The target was an XRE family transcriptional regulator from Nitrobacteraceae.

Target sequence: MVNVAAPIITPAQLRAARAWLGWTQMELSARAGVSKRPIVRYELGRSVPHPETLAALQRALESAGIRFHFVGMMGKGISVL

Starting antibody Fv, numbered sequentially along each chain: VH: QVQLQQSGTELMRPGASVKISCKAFGYTFTSFVMNWMKQRPGQGLDWIGYIVPSTGRTTNNRKFKGKATLTVDRSSSTAYMELSSLTSEDSAVYYCARDGIEGFYLEYWGQGTLVTVSA VL: DIVLTQSPTYLAVSLGQRATISCRASESVDFEGFKRLHWYQQKPGQPPKLLIYRASNLQSGIPARFSGSGSRTDFTLTINPVETDDVATYYCQQSLNLTSTFGSGTKLEIK

All structures and binding changes described here were predicted computationally, not measured.

In the first step, heavy Arg57→Lys with light Arg36→Leu was predicted to be strongly detrimental to binding relative to the starting design, which remained the template for further mutations. Heavy Arg57 had rested against target Gly33 and Val34, while light Arg36 had hydrogen-bonded to the backbone of target Gly22 and formed a salt bridge with target Glu27. The variant could not be placed reliably. Leucine's side chain can make neither polar bond, a plausible cause, although the mutations were not tested apart.

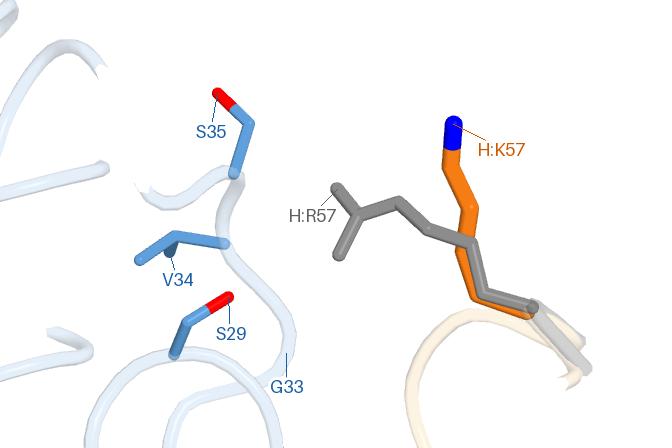
Heavy Arg57→Lys overlaid on the template's pose, with the old side chain gray, the new one orange, and target Ser29, Gly33, Val34 and Ser35 blue. The close-ups each come from a single predicted structure, whose polar contacts are dashed; the text counts only contacts that most of the models share.

Much weaker binding was computed for heavy Ser31→Glu with light Leu98→Trp. In the template, heavy Ser31 made a backbone hydrogen bond with target Arg31, and light Leu98 lay against the target helix at Met26, Glu27 and Ala30. Tryptophan may have been too bulky there, but no dependable complex emerged to show it.

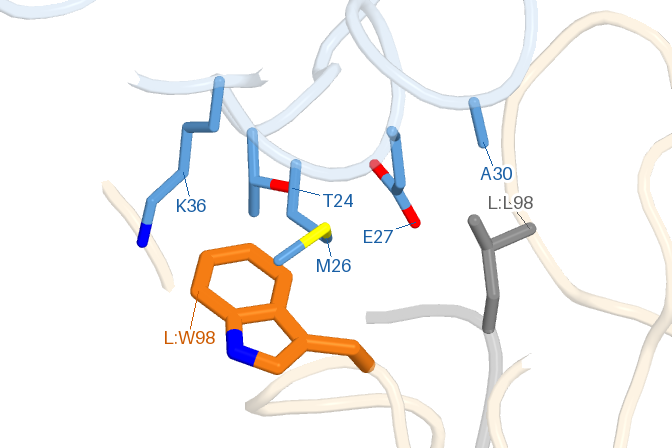
Light Leu98→Trp beside target Met26, Glu27 and Ala30.

Carrying heavy Asp99→Trp and light Arg36→Asn, the binder was severely impaired in predicted binding. The pair removed two salt bridges, from heavy Asp99 to target Arg31 and from light Arg36 to target Glu27, and left the binding mode uncertain. Neutral replacements presumably could not complement these charges on the target helix.

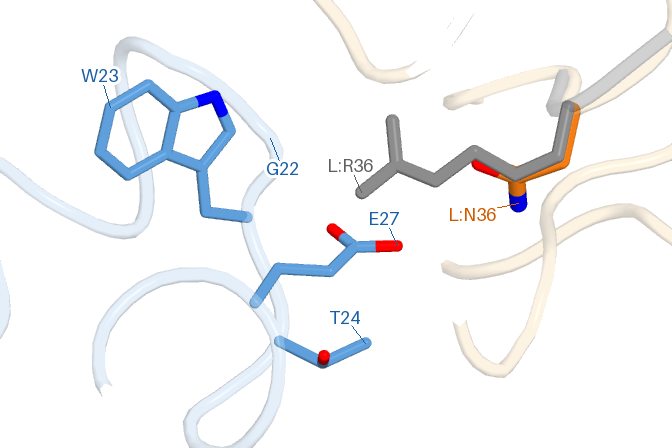
Light Arg36→Asn overlaid on the template's pose, near target Gly22 and Glu27.

The variant with heavy Arg57→Asn and heavy Ile101→Val was expected to bind about as well as the template, and was not adopted. Valine, a carbon shorter than isoleucine, still reached target Ala64. Heavy Asn57 had no consistent contact where arginine had met target Gly33 and Val34, suggesting that this packing contributed little.

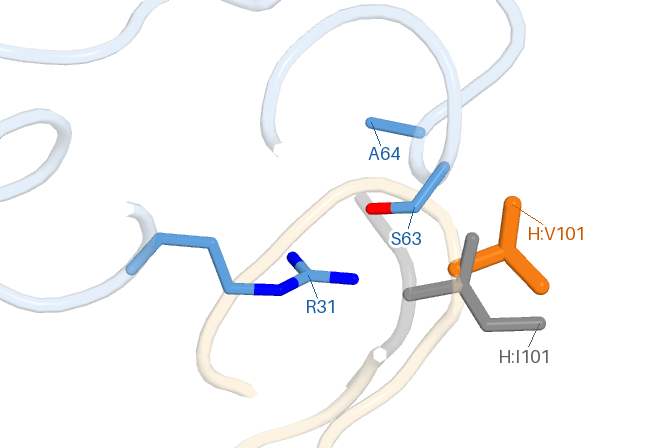
Heavy Ile101→Val with target Arg31, Ser63 and Ala64.

Light Phe34→Tyr with light Asn97→Gln was predicted to harm binding greatly. The phenylalanine had covered target Leu21 and Gly22, and the asparagine had touched target Met26. The mutations added only a hydroxyl and a methylene, yet the variant had no convincing placement, so at least one site may have had little room to spare.

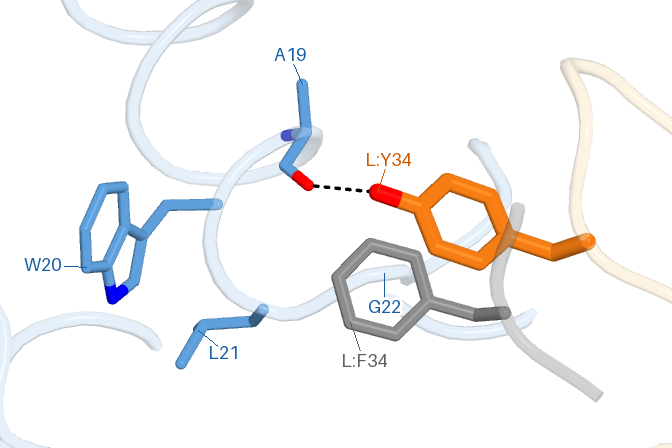
Light Phe34→Tyr near target Trp20, Leu21 and Gly22.

For heavy Ser31→Asn with heavy Glu102→Arg, the computed binding was tighter, and this variant became the template. Heavy position 31 exchanged its backbone hydrogen bond with target Arg31 for contact with target Ser63. Heavy position 102 exchanged a backbone hydrogen bond with target Trp23 for packing against target Leu21, and light Phe31 lost touch with target Gly22 and Trp23. Arginine's long aliphatic stem may have suited the leucine, but these trades did not clearly explain the gain.

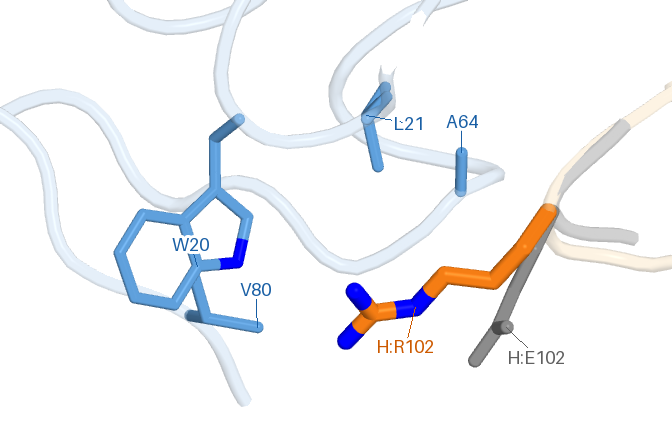
Heavy Glu102→Arg among target Trp20, Leu21, Ala64 and Val80.

With heavy Tyr50→Trp and light Phe31→Gly, the binder was essentially unchanged in predicted binding, and the template stayed. Either aromatic ring at heavy 50 met target Ala30. Light 31 gave up its contact with target Thr24 and only grazed target Gly22. Light Glu32 now reached that threonine, and heavy Arg57 hydrogen-bonded to the backbone of target Ser29, possibly compensating.

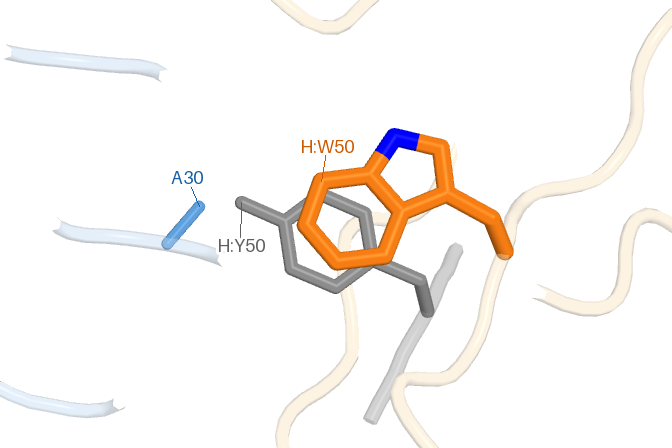
Heavy Tyr50→Trp next to target Ala30.

The heavy Arg57→Val, heavy Arg102→Phe variant was expected to bind much like the template and was set aside. Valine kept target Gly33 but not Val34, while phenylalanine traded target Leu21 for Trp20 and a backbone hydrogen bond to Trp23. The pose shifted: heavy Tyr50 engaged target Arg31 and heavy Phe104 met target Trp23, while heavy Asn31, Gly100 and Ile101 lost contacts. Gains and losses apparently balanced.

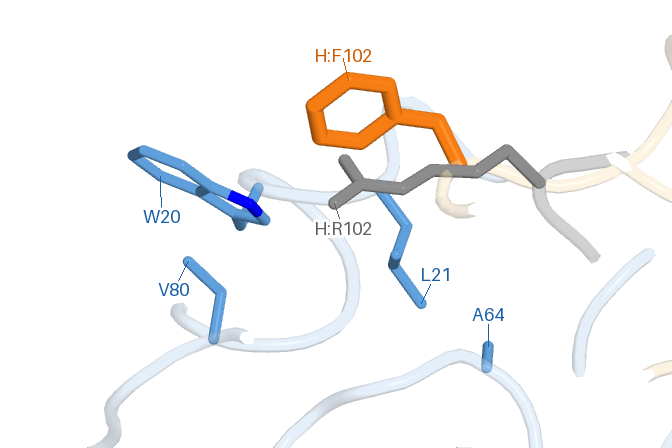
Heavy Arg102→Phe with target Trp20, Leu21, Ala64 and Val80.

Heavy Phe32→Arg with light Arg36→Gly was modelled as highly detrimental, leaving no trustworthy complex. Glycine deleted the side chain that had bonded to target Gly22 and Glu27. Heavy Phe32 had only brushed target Arg31, but a positive charge there may have added repulsion.

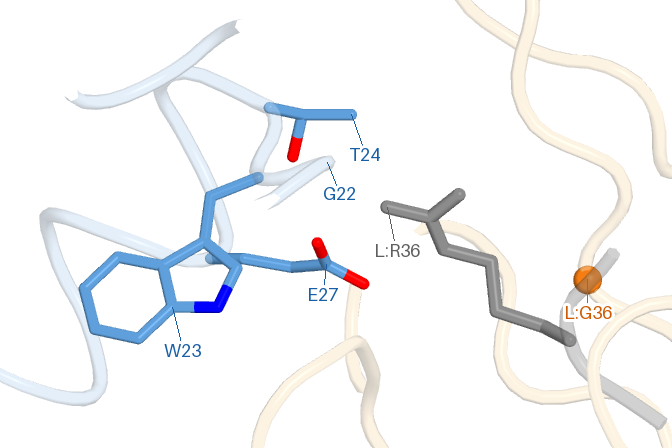
Light Arg36→Gly facing target Gly22, Trp23, Thr24 and Glu27.

Heavy Gly100→Ser with light Ser95→Tyr gave tighter computed binding, and both entered the template. Their own contacts did not change: heavy 100 kept its backbone hydrogen bond to target Arg31, and light 95 still only skimmed target Glu27. Elsewhere, heavy Val33 and Val52 gained contact with target Ala30, and heavy Arg57 hydrogen-bonded to target Ser29. The benefit may have been indirect, through better seating against the helix.

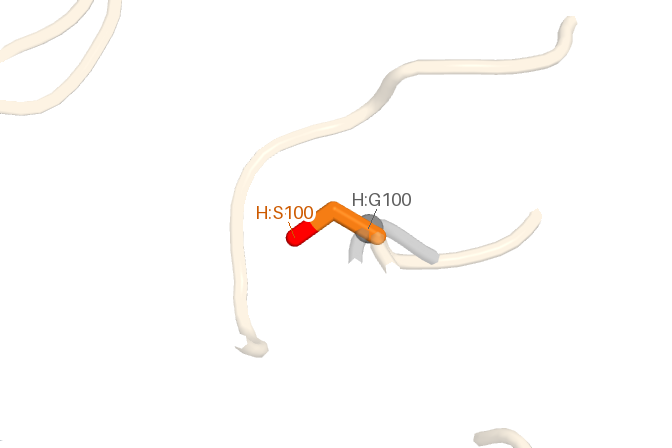
Heavy Gly100→Ser, with no target residue near enough to be drawn.

Carrying light Asn97→Thr and light Leu98→Lys, the binder was greatly impaired in predicted binding. In the template, the asparagine hydrogen-bonded to target Thr24, lay against Thr24 and Met26, and made a backbone hydrogen bond with Glu27; the leucine covered target Met26, Glu27 and Ala30. The variant's orientation was unresolved. Threonine may have lacked the reach, or lysine's charge may have suited the partly nonpolar patch poorly.

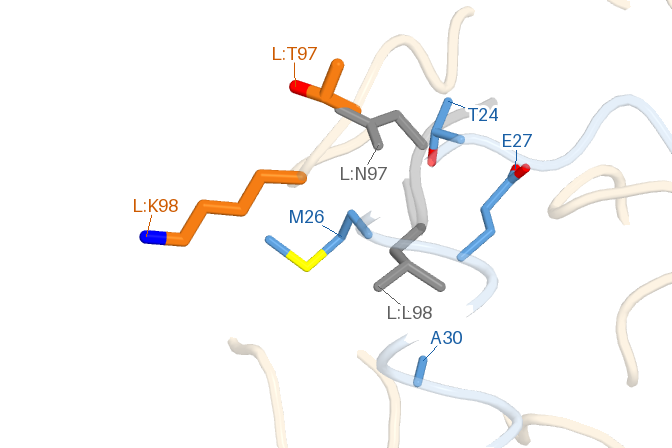
Light Asn97→Thr and Leu98→Lys along target Thr24, Met26, Glu27 and Ala30.

The variant with light Phe31→Asp and light Arg54→Val was expected to bind far less avidly than the template, and could not be positioned with confidence. The phenylalanine had lain across target Gly22, Trp23 and Thr24, and the arginine had hydrogen-bonded to the backbone of target Leu21. Glycine had been tolerated at light 31 in an earlier background, so the new negative charge or the lost hydrogen bond seemed a likelier cause than the missing ring.

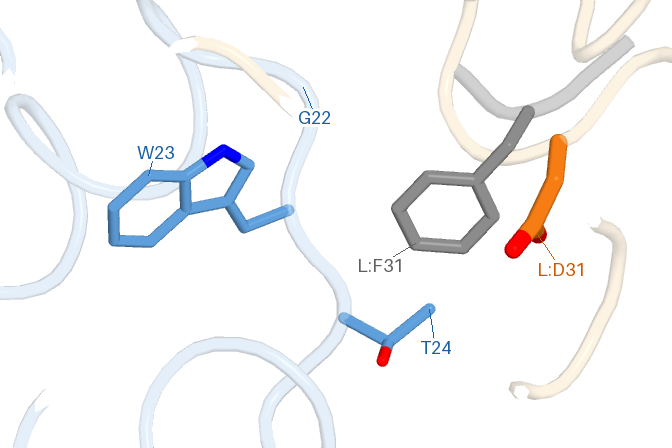
Light Phe31→Asp overlaid on the template's pose, by target Gly22, Trp23 and Thr24.

Light Arg36→Met with light Leu98→Gln was predicted to be very damaging to binding, with no settled arrangement. Methionine is long and flexible but cannot reproduce arginine's bonds to target Gly22 and Glu27. Glutamine put a polar amide where leucine had met target Met26, Glu27 and Ala30. Either change could have been responsible.

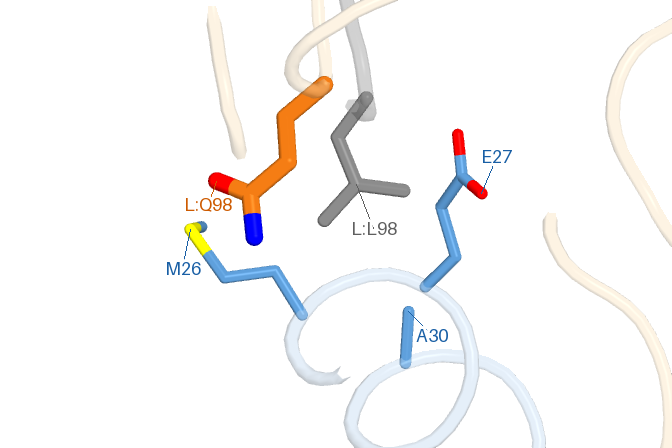
Light Leu98→Gln overlaid on the template's pose, beside target Met26, Glu27 and Ala30.

For light Arg54→Glu with light Leu98→Asp, computed binding was far weaker and the complex poorly defined. Glutamate could not donate arginine's hydrogen bond to the backbone of target Leu21. Aspartate replaced leucine's nonpolar contact with a negative charge that target Glu27 probably repelled.

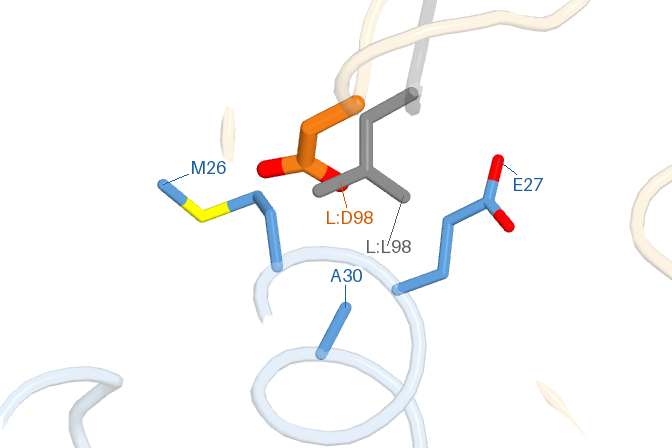
Light Leu98→Asp near target Met26, Glu27 and Ala30.

Carrying heavy Ser100→Gly and light Leu96→Phe, the binder was improved in predicted binding and became the template. Heavy 100, restored to glycine, retained its backbone hydrogen bond to target Arg31. Light Leu96 had scarcely reached target Thr24 and Glu27, whereas phenylalanine sat against Thr24. The larger ring plausibly filled a gap, although the reversion may also have contributed.

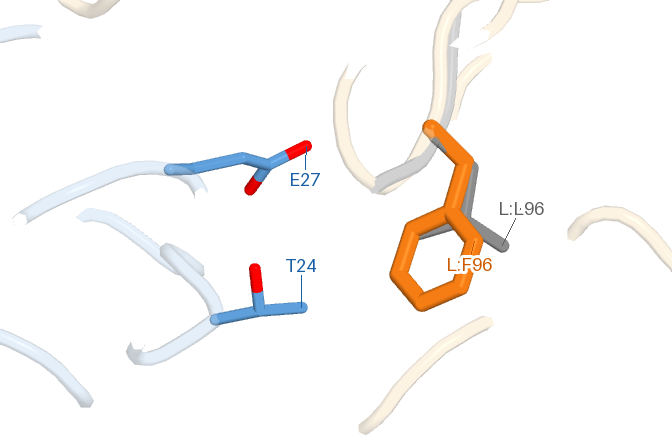
Light Leu96→Phe with target Thr24 and Glu27.

The heavy Gly100→Asn, light Arg36→Lys variant was expected to bind less avidly than the template. Lysine preserved the bonds to target Gly22 and Glu27, and asparagine the backbone bond to target Arg31. However, heavy Asn31 and Phe32 lost target Arg31 and heavy Val33 lost target Ala30, while heavy Ile101 gained target Ser63 and heavy Arg102 gained packing against target Leu21 and Ala64. Either mutation may have loosened the first heavy loop's fit against the helix.

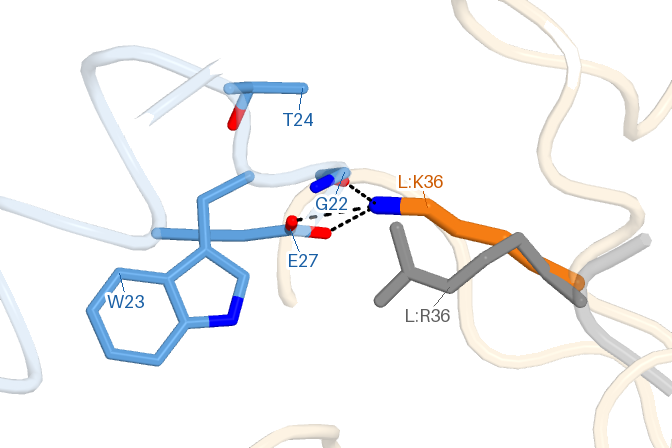
Light Arg36→Lys facing target Gly22, Trp23, Thr24 and Glu27.

Heavy Phe104→Lys with light Phe34→Ser was predicted to be sharply detrimental, and no reliable binding mode remained. Heavy Phe104 had nestled against target Trp23, Glu27 and Arg31, and light Phe34 against target Leu21 and Gly22. Two polar side chains probably could not replace this aromatic packing.

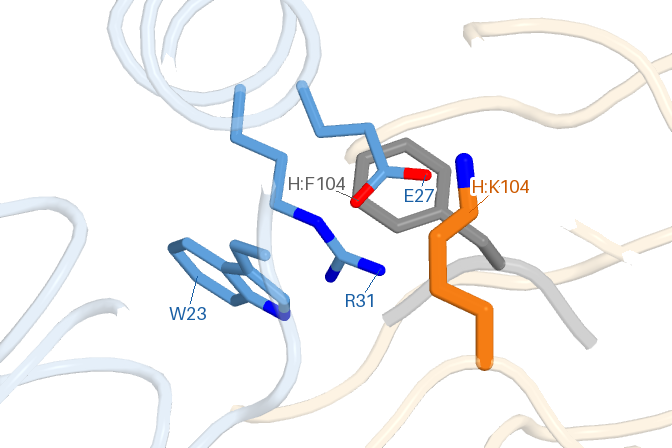
Heavy Phe104→Lys among target Trp23, Glu27 and Arg31.

The best design overall carried heavy Ser31→Asn, heavy Glu102→Arg, light Ser95→Tyr and light Leu96→Phe. It was predicted to bind far better than the starting design, with a confidently modelled interface.

Final sequence: VH: QVQLQQSGTELMRPGASVKISCKAFGYTFTNFVMNWMKQRPGQGLDWIGYIVPSTGRTTNNRKFKGKATLTVDRSSSTAYMELSSLTSEDSAVYYCARDGIRGFYLEYWGQGTLVTVSA VL: DIVLTQSPTYLAVSLGQRATISCRASESVDFEGFKRLHWYQQKPGQPPKLLIYRASNLQSGIPARFSGSGSRTDFTLTINPVETDDVATYYCQQYFNLTSTFGSGTKLEIK

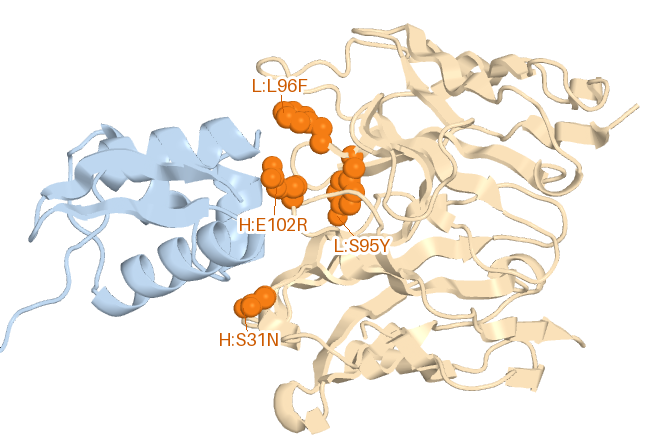
The whole final complex, with the target pale blue, the binder pale orange, and side chains that differ from the start as orange spheres.

The predictions favored a binder that matched both charges on the target helix, with light Arg36 against target Glu27 and heavy Asp99 against target Arg31, which also took backbone hydrogen bonds from heavy 31, 100 and 101. They favored arginines at light 36, light 54 and heavy 102 to bond with the backbone of target Gly22, Leu21 and Ala64, respectively. Around these, the preferred design had phenylalanines at heavy 104, light 34 and light 96, asparagine at light 97 for target Thr24, and a medium-sized hydrophobic side chain, leucine, at light 98. Heavy 50, 57 and 101 appeared more permissive.

The changes to avoid were neutral residues at light 36, where even the lysine variant fell short; bulky, polar or charged replacements at light 98; and loss of light Arg54, heavy Asp99 or the rings at heavy 104 and light 34. Because mutations always came in pairs, each of these single-position preferences remained an inference.